Researcher: The target is a putative cyclic nucleotide-binding protein from Actinoplanes: MFTTVEMLAQQPFLAGLTEHQLDLLAPLTSRSMFHAGNRILRESAPADQFWLITEGSVFLDSEVPAYTNVVLETLRGPAVLGCSWLFPPYRWQFGAVAVDTTHTLTFNGPLVRALFQTDPALGYELTTRFLHVMSNRLQAARHRLADFQRASGHRTQL

The starting nanobody, numbered sequentially, is: DVQLVESGGGLVQAGGSLRLSCAASGFTFSYYDMYWGRQAPGKGREWVSGIAYEPGYTAYASSVKGRFTISRDNAKNTLYLQMNNLKPEDTALYYCARSDPSSFWGDVNDVDHWGQGTQVTVSS

Structure prediction before any mutation:
């Protein structure tokens, strides 16, 4: 059985952090397990946690008033879940539901933000990594949208 | 525009190995999850393995887990399936597939595009 620090050291998202930096994160981290169908986060709810999915998959979904929830994307671990805890108004911009048995390292968002104030170097490093994750997912979504429009023959000027 | 071209199939004896390749073009390969599927004679198409566009995640059907390894080379726009310890029940037409970003893995009906396939035949 791995200690929390040992589990953190194994995460690709945390690669290159020093042992001291992992020691600072460990007290703010817990292990969680979600069964298939469990809701992990709700759209518009306070964003007070984030997760490193270590194993399993989650649907990202959004509520559409006239419809059931629409699945927007599937995240497959290892992957980061939850980014809007980092910036005001600290609310989730979409929901997430476990697709299968999903294991996470779960972080206390407000306490991690407070840690960044006392260790700005760690704060800079992790915030930059979250920015890269968000940027990559945005670019992937943009390119997939463009590919869809080209493949379906849409040449309309929307 | 989207093209998925499989290769590397053939005839092999039970216990043998093959490596399949899928050359992708007409889309931004590095931003899509990719699958292998297969269709045995007289059966429906089944999902075999998937690999996420974000690094590190792969999944396998229970029938192939431990024997097959999926990988990708985004620089070459190529998807791979290493098949070891092949069994006669692995005989099938093997297809490369592009995943819909919102689809659940394991459901071949949610595949965005399929390739033409490459035949794998495992003799007893």
């Amino acid at each position: 059985m791995f200690t929390t620090v040992e589990m953190l050291a194994q995460q690709p998202f945390l690669a290159g952090l020093t042992e001291h930096q992992l020691d600072l994160l460990a007290p703010l981290t817990s292990r969680s397990m979600f069964h298939a169908g469990n809701r992990i986060l709700r759209e518009s709810a306070p964003a007070d946690q984030f997760w490193l999915i270590t194993e399993g998959s989650v649907f990202l979904d959004s509520e559409v008033p006239a419809y059931t929830n629409v699945v927007l994307e599937t995240l497959r671990g290892p992957a980061v879940l939850g980014c809007s805890w980092l910036f005001p108004p600290y609310r989730w911009q979409f929901g997430a539901v476990a697709v299968d048995t999903t294991h996470t390292l779960t972080f206390n968002g407000p306490l991690v933000r407070a840690l960044f104030q006392t260790d700005p170097a760690l704060g800079y490093e992790l915030t930059t990594r979250f920015l890269h994750v968000m940027s990559n997912r945005l670019q992937a979504a943009r390119h997939r949208l463009a590919d869809f429009q080209r493949a379906s023959g849409h040449r309309t000027q929307l | 525009d989207v093209q998925l071209v499989e290769s590397g199939g053939g005839l092999v004896q039970a216990g043998g190995s093959l490596r399949l390749s899928c050359a992708a073009s007409g889309f931004t390969f590095s931003y899509y999850d990719m699958y292998w599927g297969r269709q045995a004679p007289g059966k429906g198409r089944e999902w075999v393995s998937g690999i996420a566009y974000e690094p590190g995640y792969t999944a396998y059907a229970s029938s192939v887990k431990g024997r097959f390894t999926i990988s990708r080379d985004n620089a070459k726009n190529t998807l791979y399936l290493q098949m070891n310890n092949l069994k006669p029940e692995d005989t099938a037409l093997y297809y490369c597939a592009r995943s819909d970003p919102s689809s659940f893995w394991g459901d071949v009906n949610d595949v965005d595009h399929w390739g033409q396939g490459t035949q794998v035949t495992v003799s007893s």

Modeller: The structures and binding effects here, however plausible, are computed rather than measured.

Researcher: The first trial makes binder mutations Y32Q in CDR1, Y53R and G56R in CDR2, and F104N in CDR3. Do they sacrifice predicted binding strength?

Modeller: The start has no reliable pose, so its contacts are unknown. Yes, predicted strength falls, and the variant has no reliable pose either.

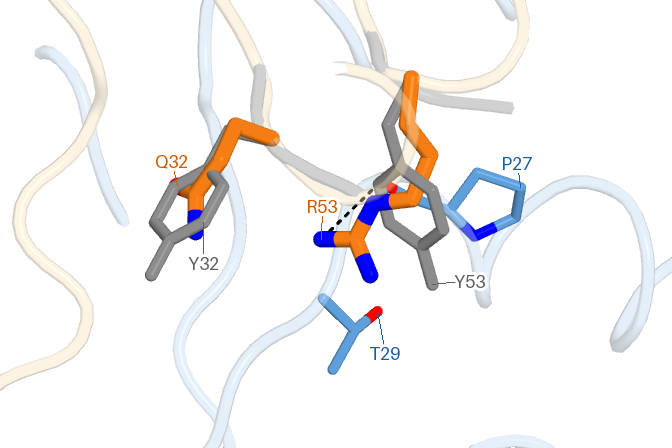
Y53R and Y32Q near target P27 and T29, with the old binder overlaid on the new pose, old side chains gray, new ones orange and target residues blue. Each close-up shows one of several predicted models, with close polar atoms joined by dashes; the description keeps to bonds found in a majority of the models.

Researcher: What do T28L in CDR1 and P101Y in CDR3 do to affinity?

Modeller: They reduce predicted affinity, with no trustworthy contacts to explain why.

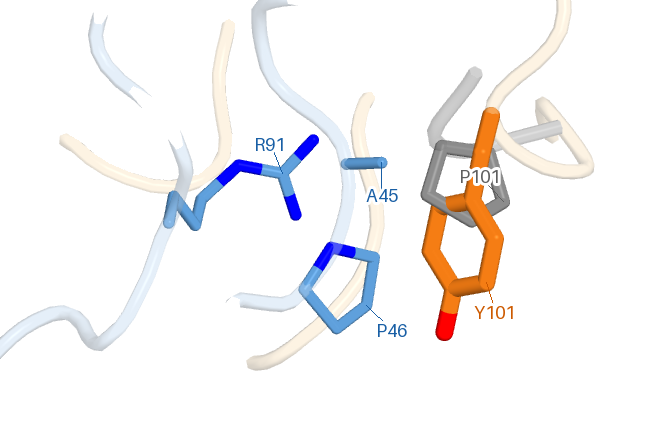
P101Y near target A45, P46 and R91, overlaid on the new pose.

Researcher: What is the net effect of Y31F and D33W in CDR1 with G56Q and Y57R in CDR2?

Modeller: A net loss in modelled binding. The placement stays uncertain.

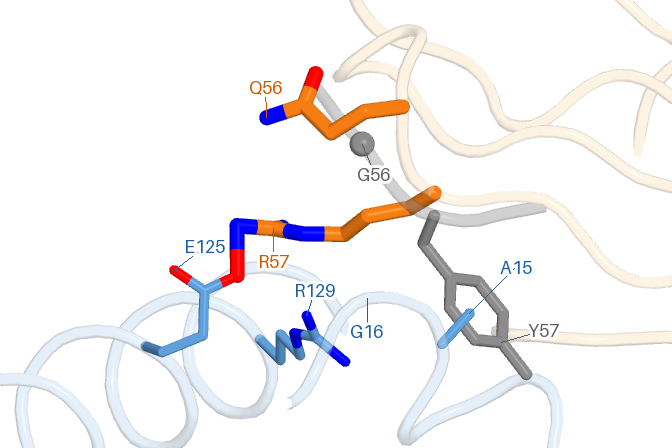
Y57R and G56Q near target E125 and R129, overlaid on the new pose.

Researcher: Do G26E in CDR1 and Y57W in CDR2 sacrifice strength?

Modeller: Yes, computed strength drops, again without a settled pose.

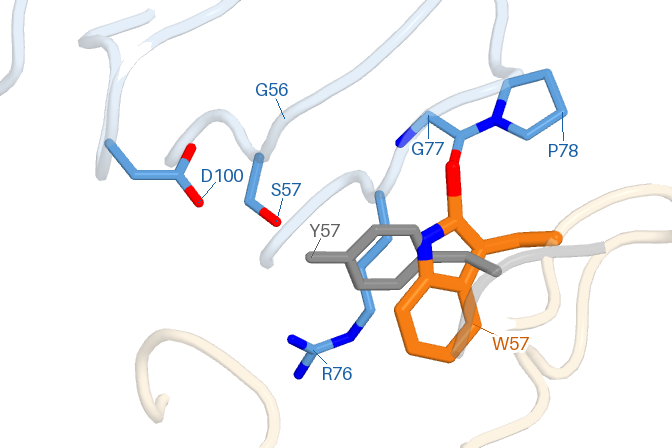
Y57W near target R76, G77 and P78.

Researcher: What do T28N, Y31L, Y57Q and S102D, spanning all three loops, do to affinity?

Modeller: They lower expected affinity. The structure is too uncertain to suggest a cause.

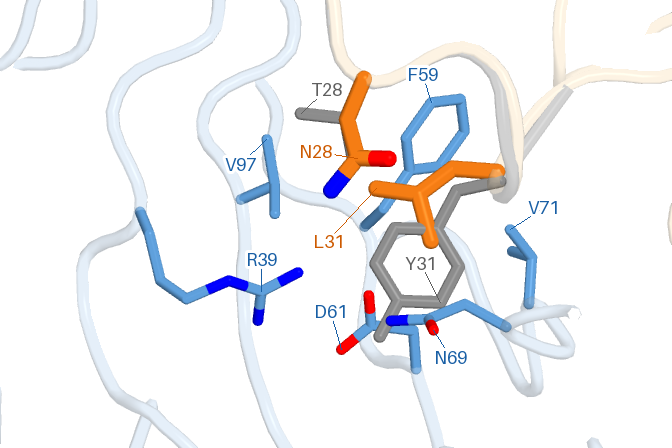
Y31L and T28N near target F59 and V71, overlaid on the new pose.

Researcher: What is the net effect of Y31G and Y32F in CDR1, P55D in CDR2 and P101A in CDR3?

Modeller: A predicted loss, with contacts still unresolved. The start remains the working design.

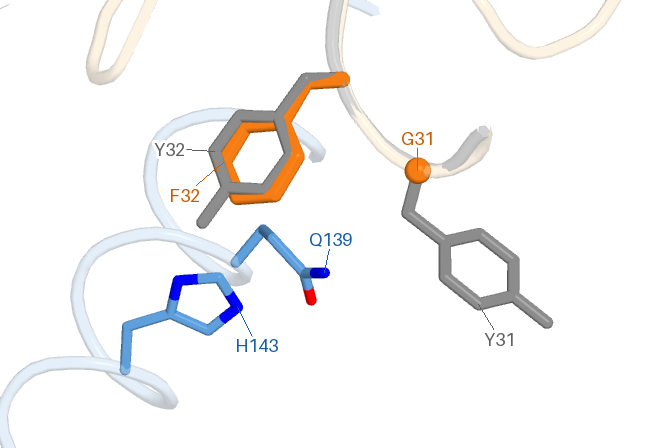
Y31G and Y32F near target Q139 and H143, overlaid on the new pose.

Researcher: Do Y57S in CDR2 and F104P in CDR3 cost binding strength?

Modeller: No, predicted strength improves greatly, and both enter the working design. A clear pose appears: binder S57 rests against target R76 and hydrogen-bonds to the backbone of R76 and P78, while binder P104 meets target F59. Serine may fit near that backbone where tyrosine cannot, and proline may stiffen CDR3, but their contributions cannot be separated.

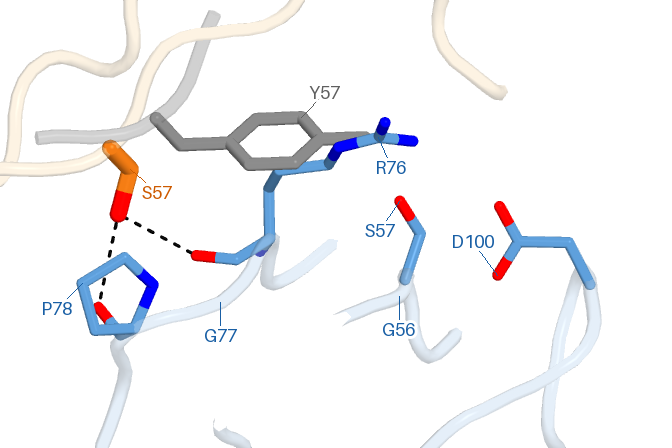
Y57S near target R76, G77 and P78.

Researcher: Binder T28 touches target H143, and both it and binder Y32 hydrogen-bond to target D147. In CDR2, Y53 bonds to target E73, and E54 forms a salt bridge with target R137. What do T28S, Y32R, Y53F and E54S do to affinity?

Modeller: They sharply reduce predicted affinity, and the pose becomes unreliable. Removing two tyrosine hydroxyls and the acidic partner of target R137 plausibly strips away polar anchors.

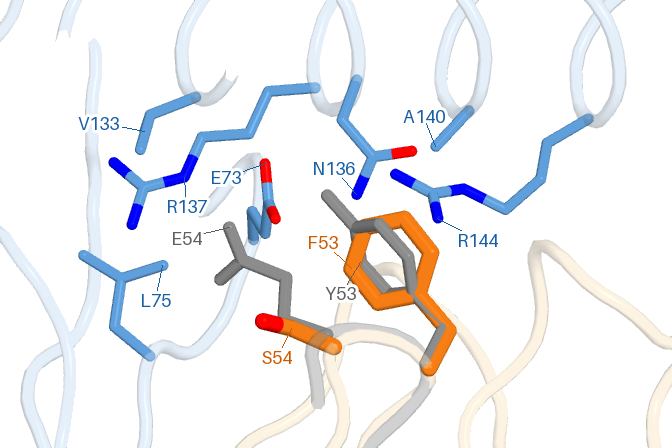
Y53F and E54S near target E73 and R137, overlaid on the earlier pose.

Researcher: Binder Y31 lies against target Q139, A140 and H143, and binder P104 against target F59. What is the net effect of Y31M with P104Y?

Modeller: A large computed loss, with no dependable pose. Methionine may cover the helix less well than a flat ring, or CDR3 may need proline's constraint.

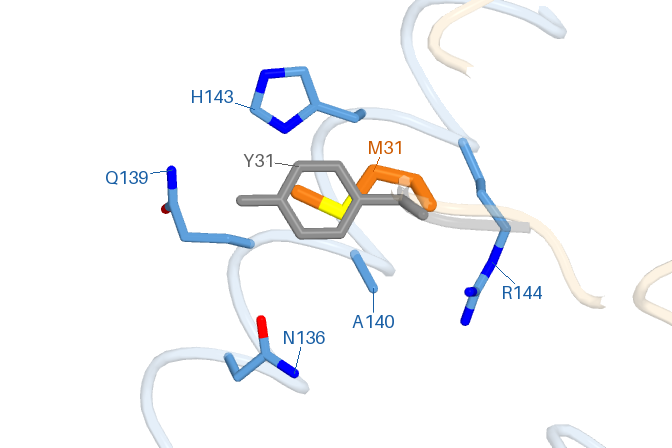
Y31M near target Q139, A140 and H143, overlaid on the earlier pose.

Researcher: S99 and D100 in CDR3 make no lasting target contact. Do S99L and D100N sacrifice strength?

Modeller: No, modelled strength improves, and both are kept. Each new residue only grazes target R76. Binder D33 now packs against R76 too, and binder P101 against target E73, though binder Y53 loses its bond to E73. Removing a negative charge near that glutamate, or reshaping the loop's base, may help indirectly.

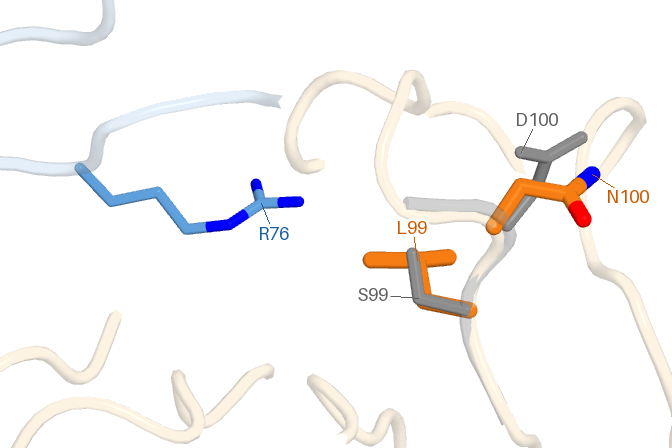
S99L and D100N near target R76.

Researcher: With binder E54 paired to target R137 and binder P104 on target F59, what do E54D and P104R do to affinity?

Modeller: They greatly reduce expected affinity. Binder R104 still touches target F59, but binder D54 bonds to target N136 and the salt bridge is gone. Aspartate keeps the charge yet may be too short to deliver it.

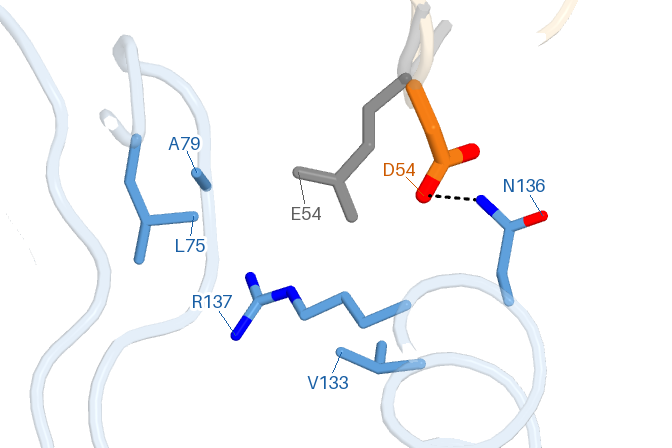
E54D near target N136 and R137.

Researcher: Binder S57 now bonds to the backbone of target R76 and G77. Binder P101 touches target E73 and R144 and pairs backbones with target T74. What is the net effect of S57D and P101R?

Modeller: A large predicted loss, leaving no clear pose. Repulsion between binder R101 and target R144 is one possibility; another is that aspartate is costly to bury against backbone.

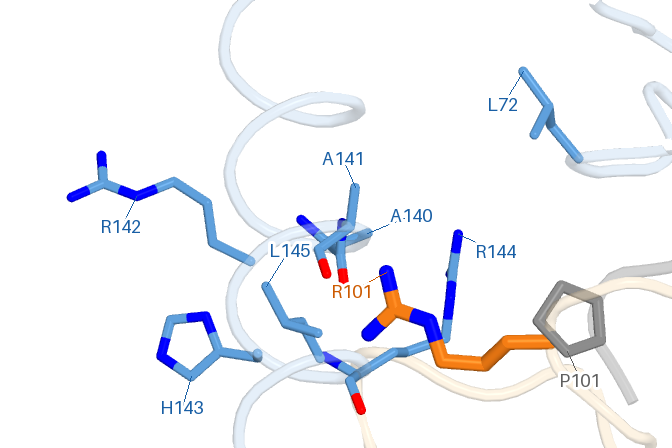
P101R near target L72 and R144, overlaid on the earlier pose.

Researcher: In CDR1, F27 brushes target D147 and R150, while Y32 lies against target R144 and bonds to D147. Do F27S and Y32V sacrifice strength?

Modeller: Yes, computed strength falls steeply, and the placement turns uncertain. Valine cannot supply tyrosine's hydrogen bond, and F27 may support the loop's shape.

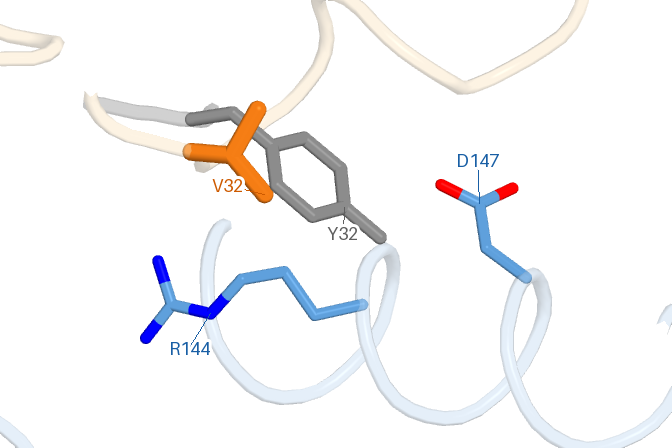
Y32V near target R144 and D147, overlaid on the earlier pose.

Researcher: Binder T28 contacts target H143 and D147, binder S57 and W105 contact target R76, and binder P104 meets target F59. What do T28S, S57L, P104F and W105S do to affinity?

Modeller: They cut predicted affinity heavily. Binder S28 adds a bond to target D147, but binder L57 merely rests on target P78, binder F104 shifts to target V70, and binder S105 holds no steady contact. The weakened grip around target R76 probably matters.

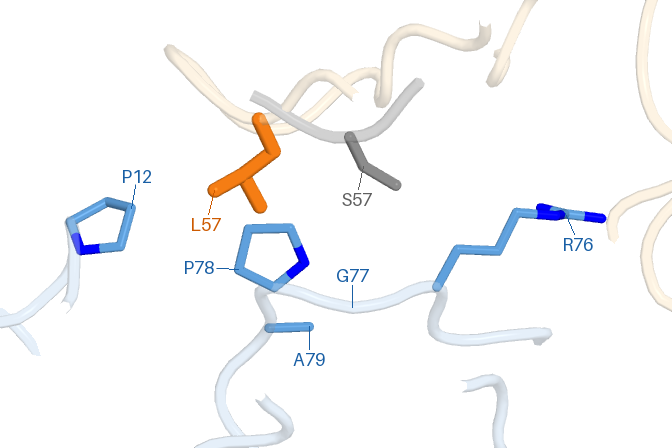
S57L near target R76, G77 and P78.

Researcher: Binder Y53 touches target A140, and binder P101 contacts target E73, T74 and R144. What is the net effect of Y53W and P101N?

Modeller: A large modelled loss. Binder W53 spreads over target N136, R137 and A140, but binder N101 keeps only target R144, and CDR1 loses contacts with target H143 and D147. The larger ring may displace the binder, or asparagine may loosen the backbone pairing.

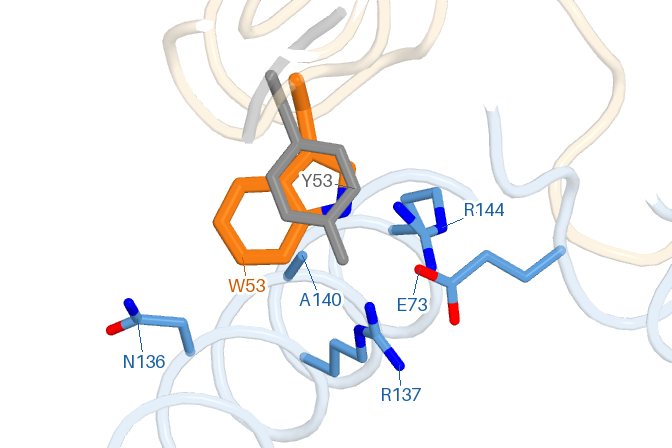
Y53W near target N136, R137 and A140.

Researcher: Binder E54 holds target R137, and binder S57 the backbone of target R76 and G77. Do E54Y and S57W cost strength?

Modeller: Yes, predicted strength drops greatly, with no credible pose. Tyrosine cannot form the salt bridge, and tryptophan probably crowds the target's loop.

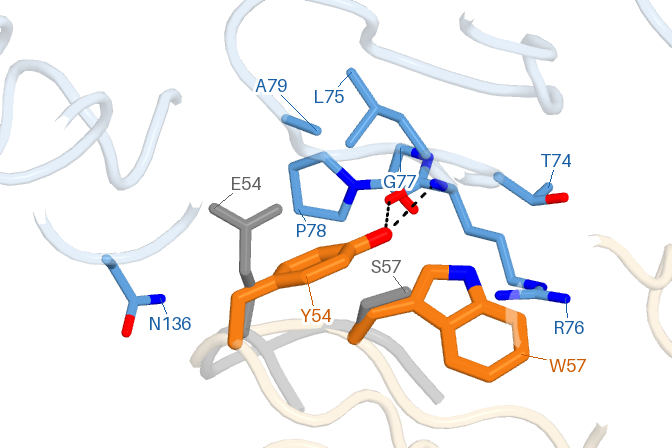
E54Y and S57W near target R76, G77 and N136.

Researcher: Binder T28 contacts target H143 and D147. In CDR3, L99 grazes target R76, P101 pairs with target T74, and S103's backbone bonds to target T74 and R76. What do T28S, L99P, P101V and S103G do to affinity?

Modeller: They raise predicted affinity, and all are kept. Binder S28 adds a hydrogen bond to target D147, and binder P99 has no steady contact. Binder V101 retains the packing against target E73 and R144 and the backbone pairing with T74. Binder G103 still bonds to target T74, which binder W105 now touches, although target R76 loses several contacts, including a salt bridge with binder D33. Strand-favoring valine and flexible glycine may seat CDR3 better, but no mutation is isolated.

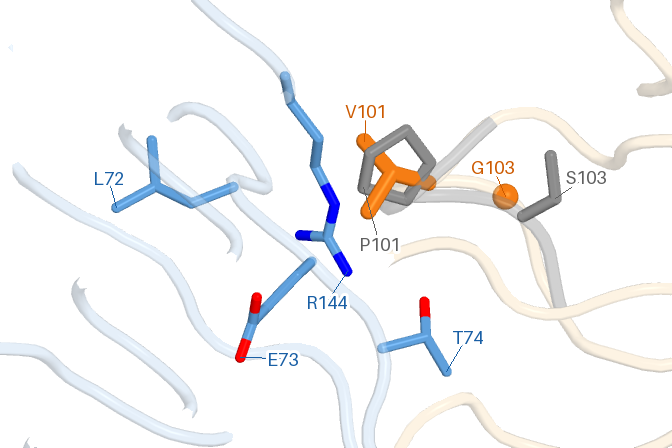
P101V and S103G near target E73, T74 and R144.

Researcher: In CDR3, S102 rests on target V71 and G103 bonds to target T74. What is the net effect of S102F and G103S?

Modeller: A large computed loss. Binder F102 reaches target V71 and L72, and binder S103 keeps the bond to target T74. However, binder V101 and W105 lose their hold on T74, suggesting that the added bulk disturbs CDR3's fit along the strand.

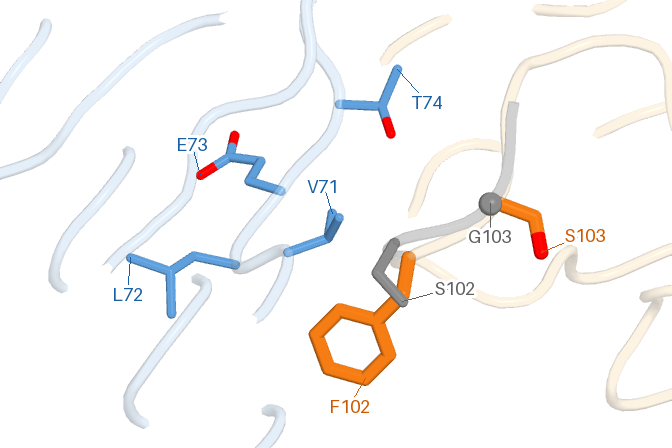
S102F and G103S near target V71, L72 and T74.

Researcher: Which design ranks best overall?

Modeller: The one carrying T28S, Y57S, S99P, D100N, P101V, S103G and F104P, predicted to bind far better than the start: DVQLVESGGGLVQAGGSLRLSCAASGFSFSYYDMYWGRQAPGKGREWVSGIAYEPGSTAYASSVKGRFTISRDNAKNTLYLQMNNLKPEDTALYYCARPNVSGPWGDVNDVDHWGQGTQVTVSS

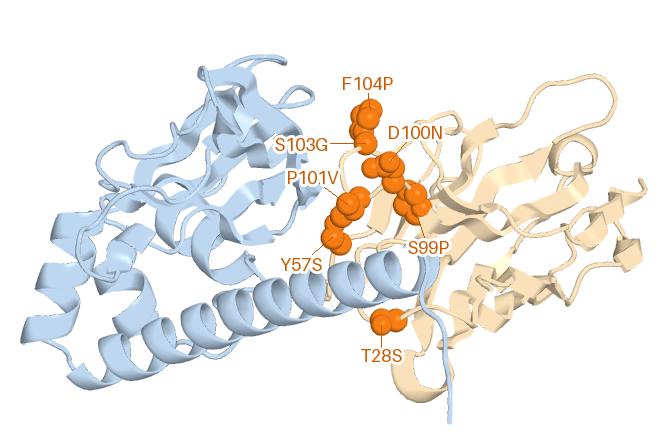
The final complex, with the target pale blue, the binder pale orange and side chains that differ from the start as orange spheres.

Researcher: What does this target want from a binder?

Modeller: Along the target's helix, the predictions favor binder tyrosines at 31, 32 and 53, a small hydroxyl residue at 28 beside target D147, and glutamate at 54, long enough to reach target R137. They favor serine at binder 57 against the backbone of target R76 and G77.

In CDR3, they favor valine or proline at 101 pairing with target T74, small residues at 102 and 103, proline at 104 on target F59, and tryptophan at 105 over target T74 and R76. They disfavor bulk or charge at binder 57, large residues at 101, 102 or 104, and losing the CDR1 aromatics or the E54 salt bridge. Because the mutations come in groups, each single-position preference remains an inference.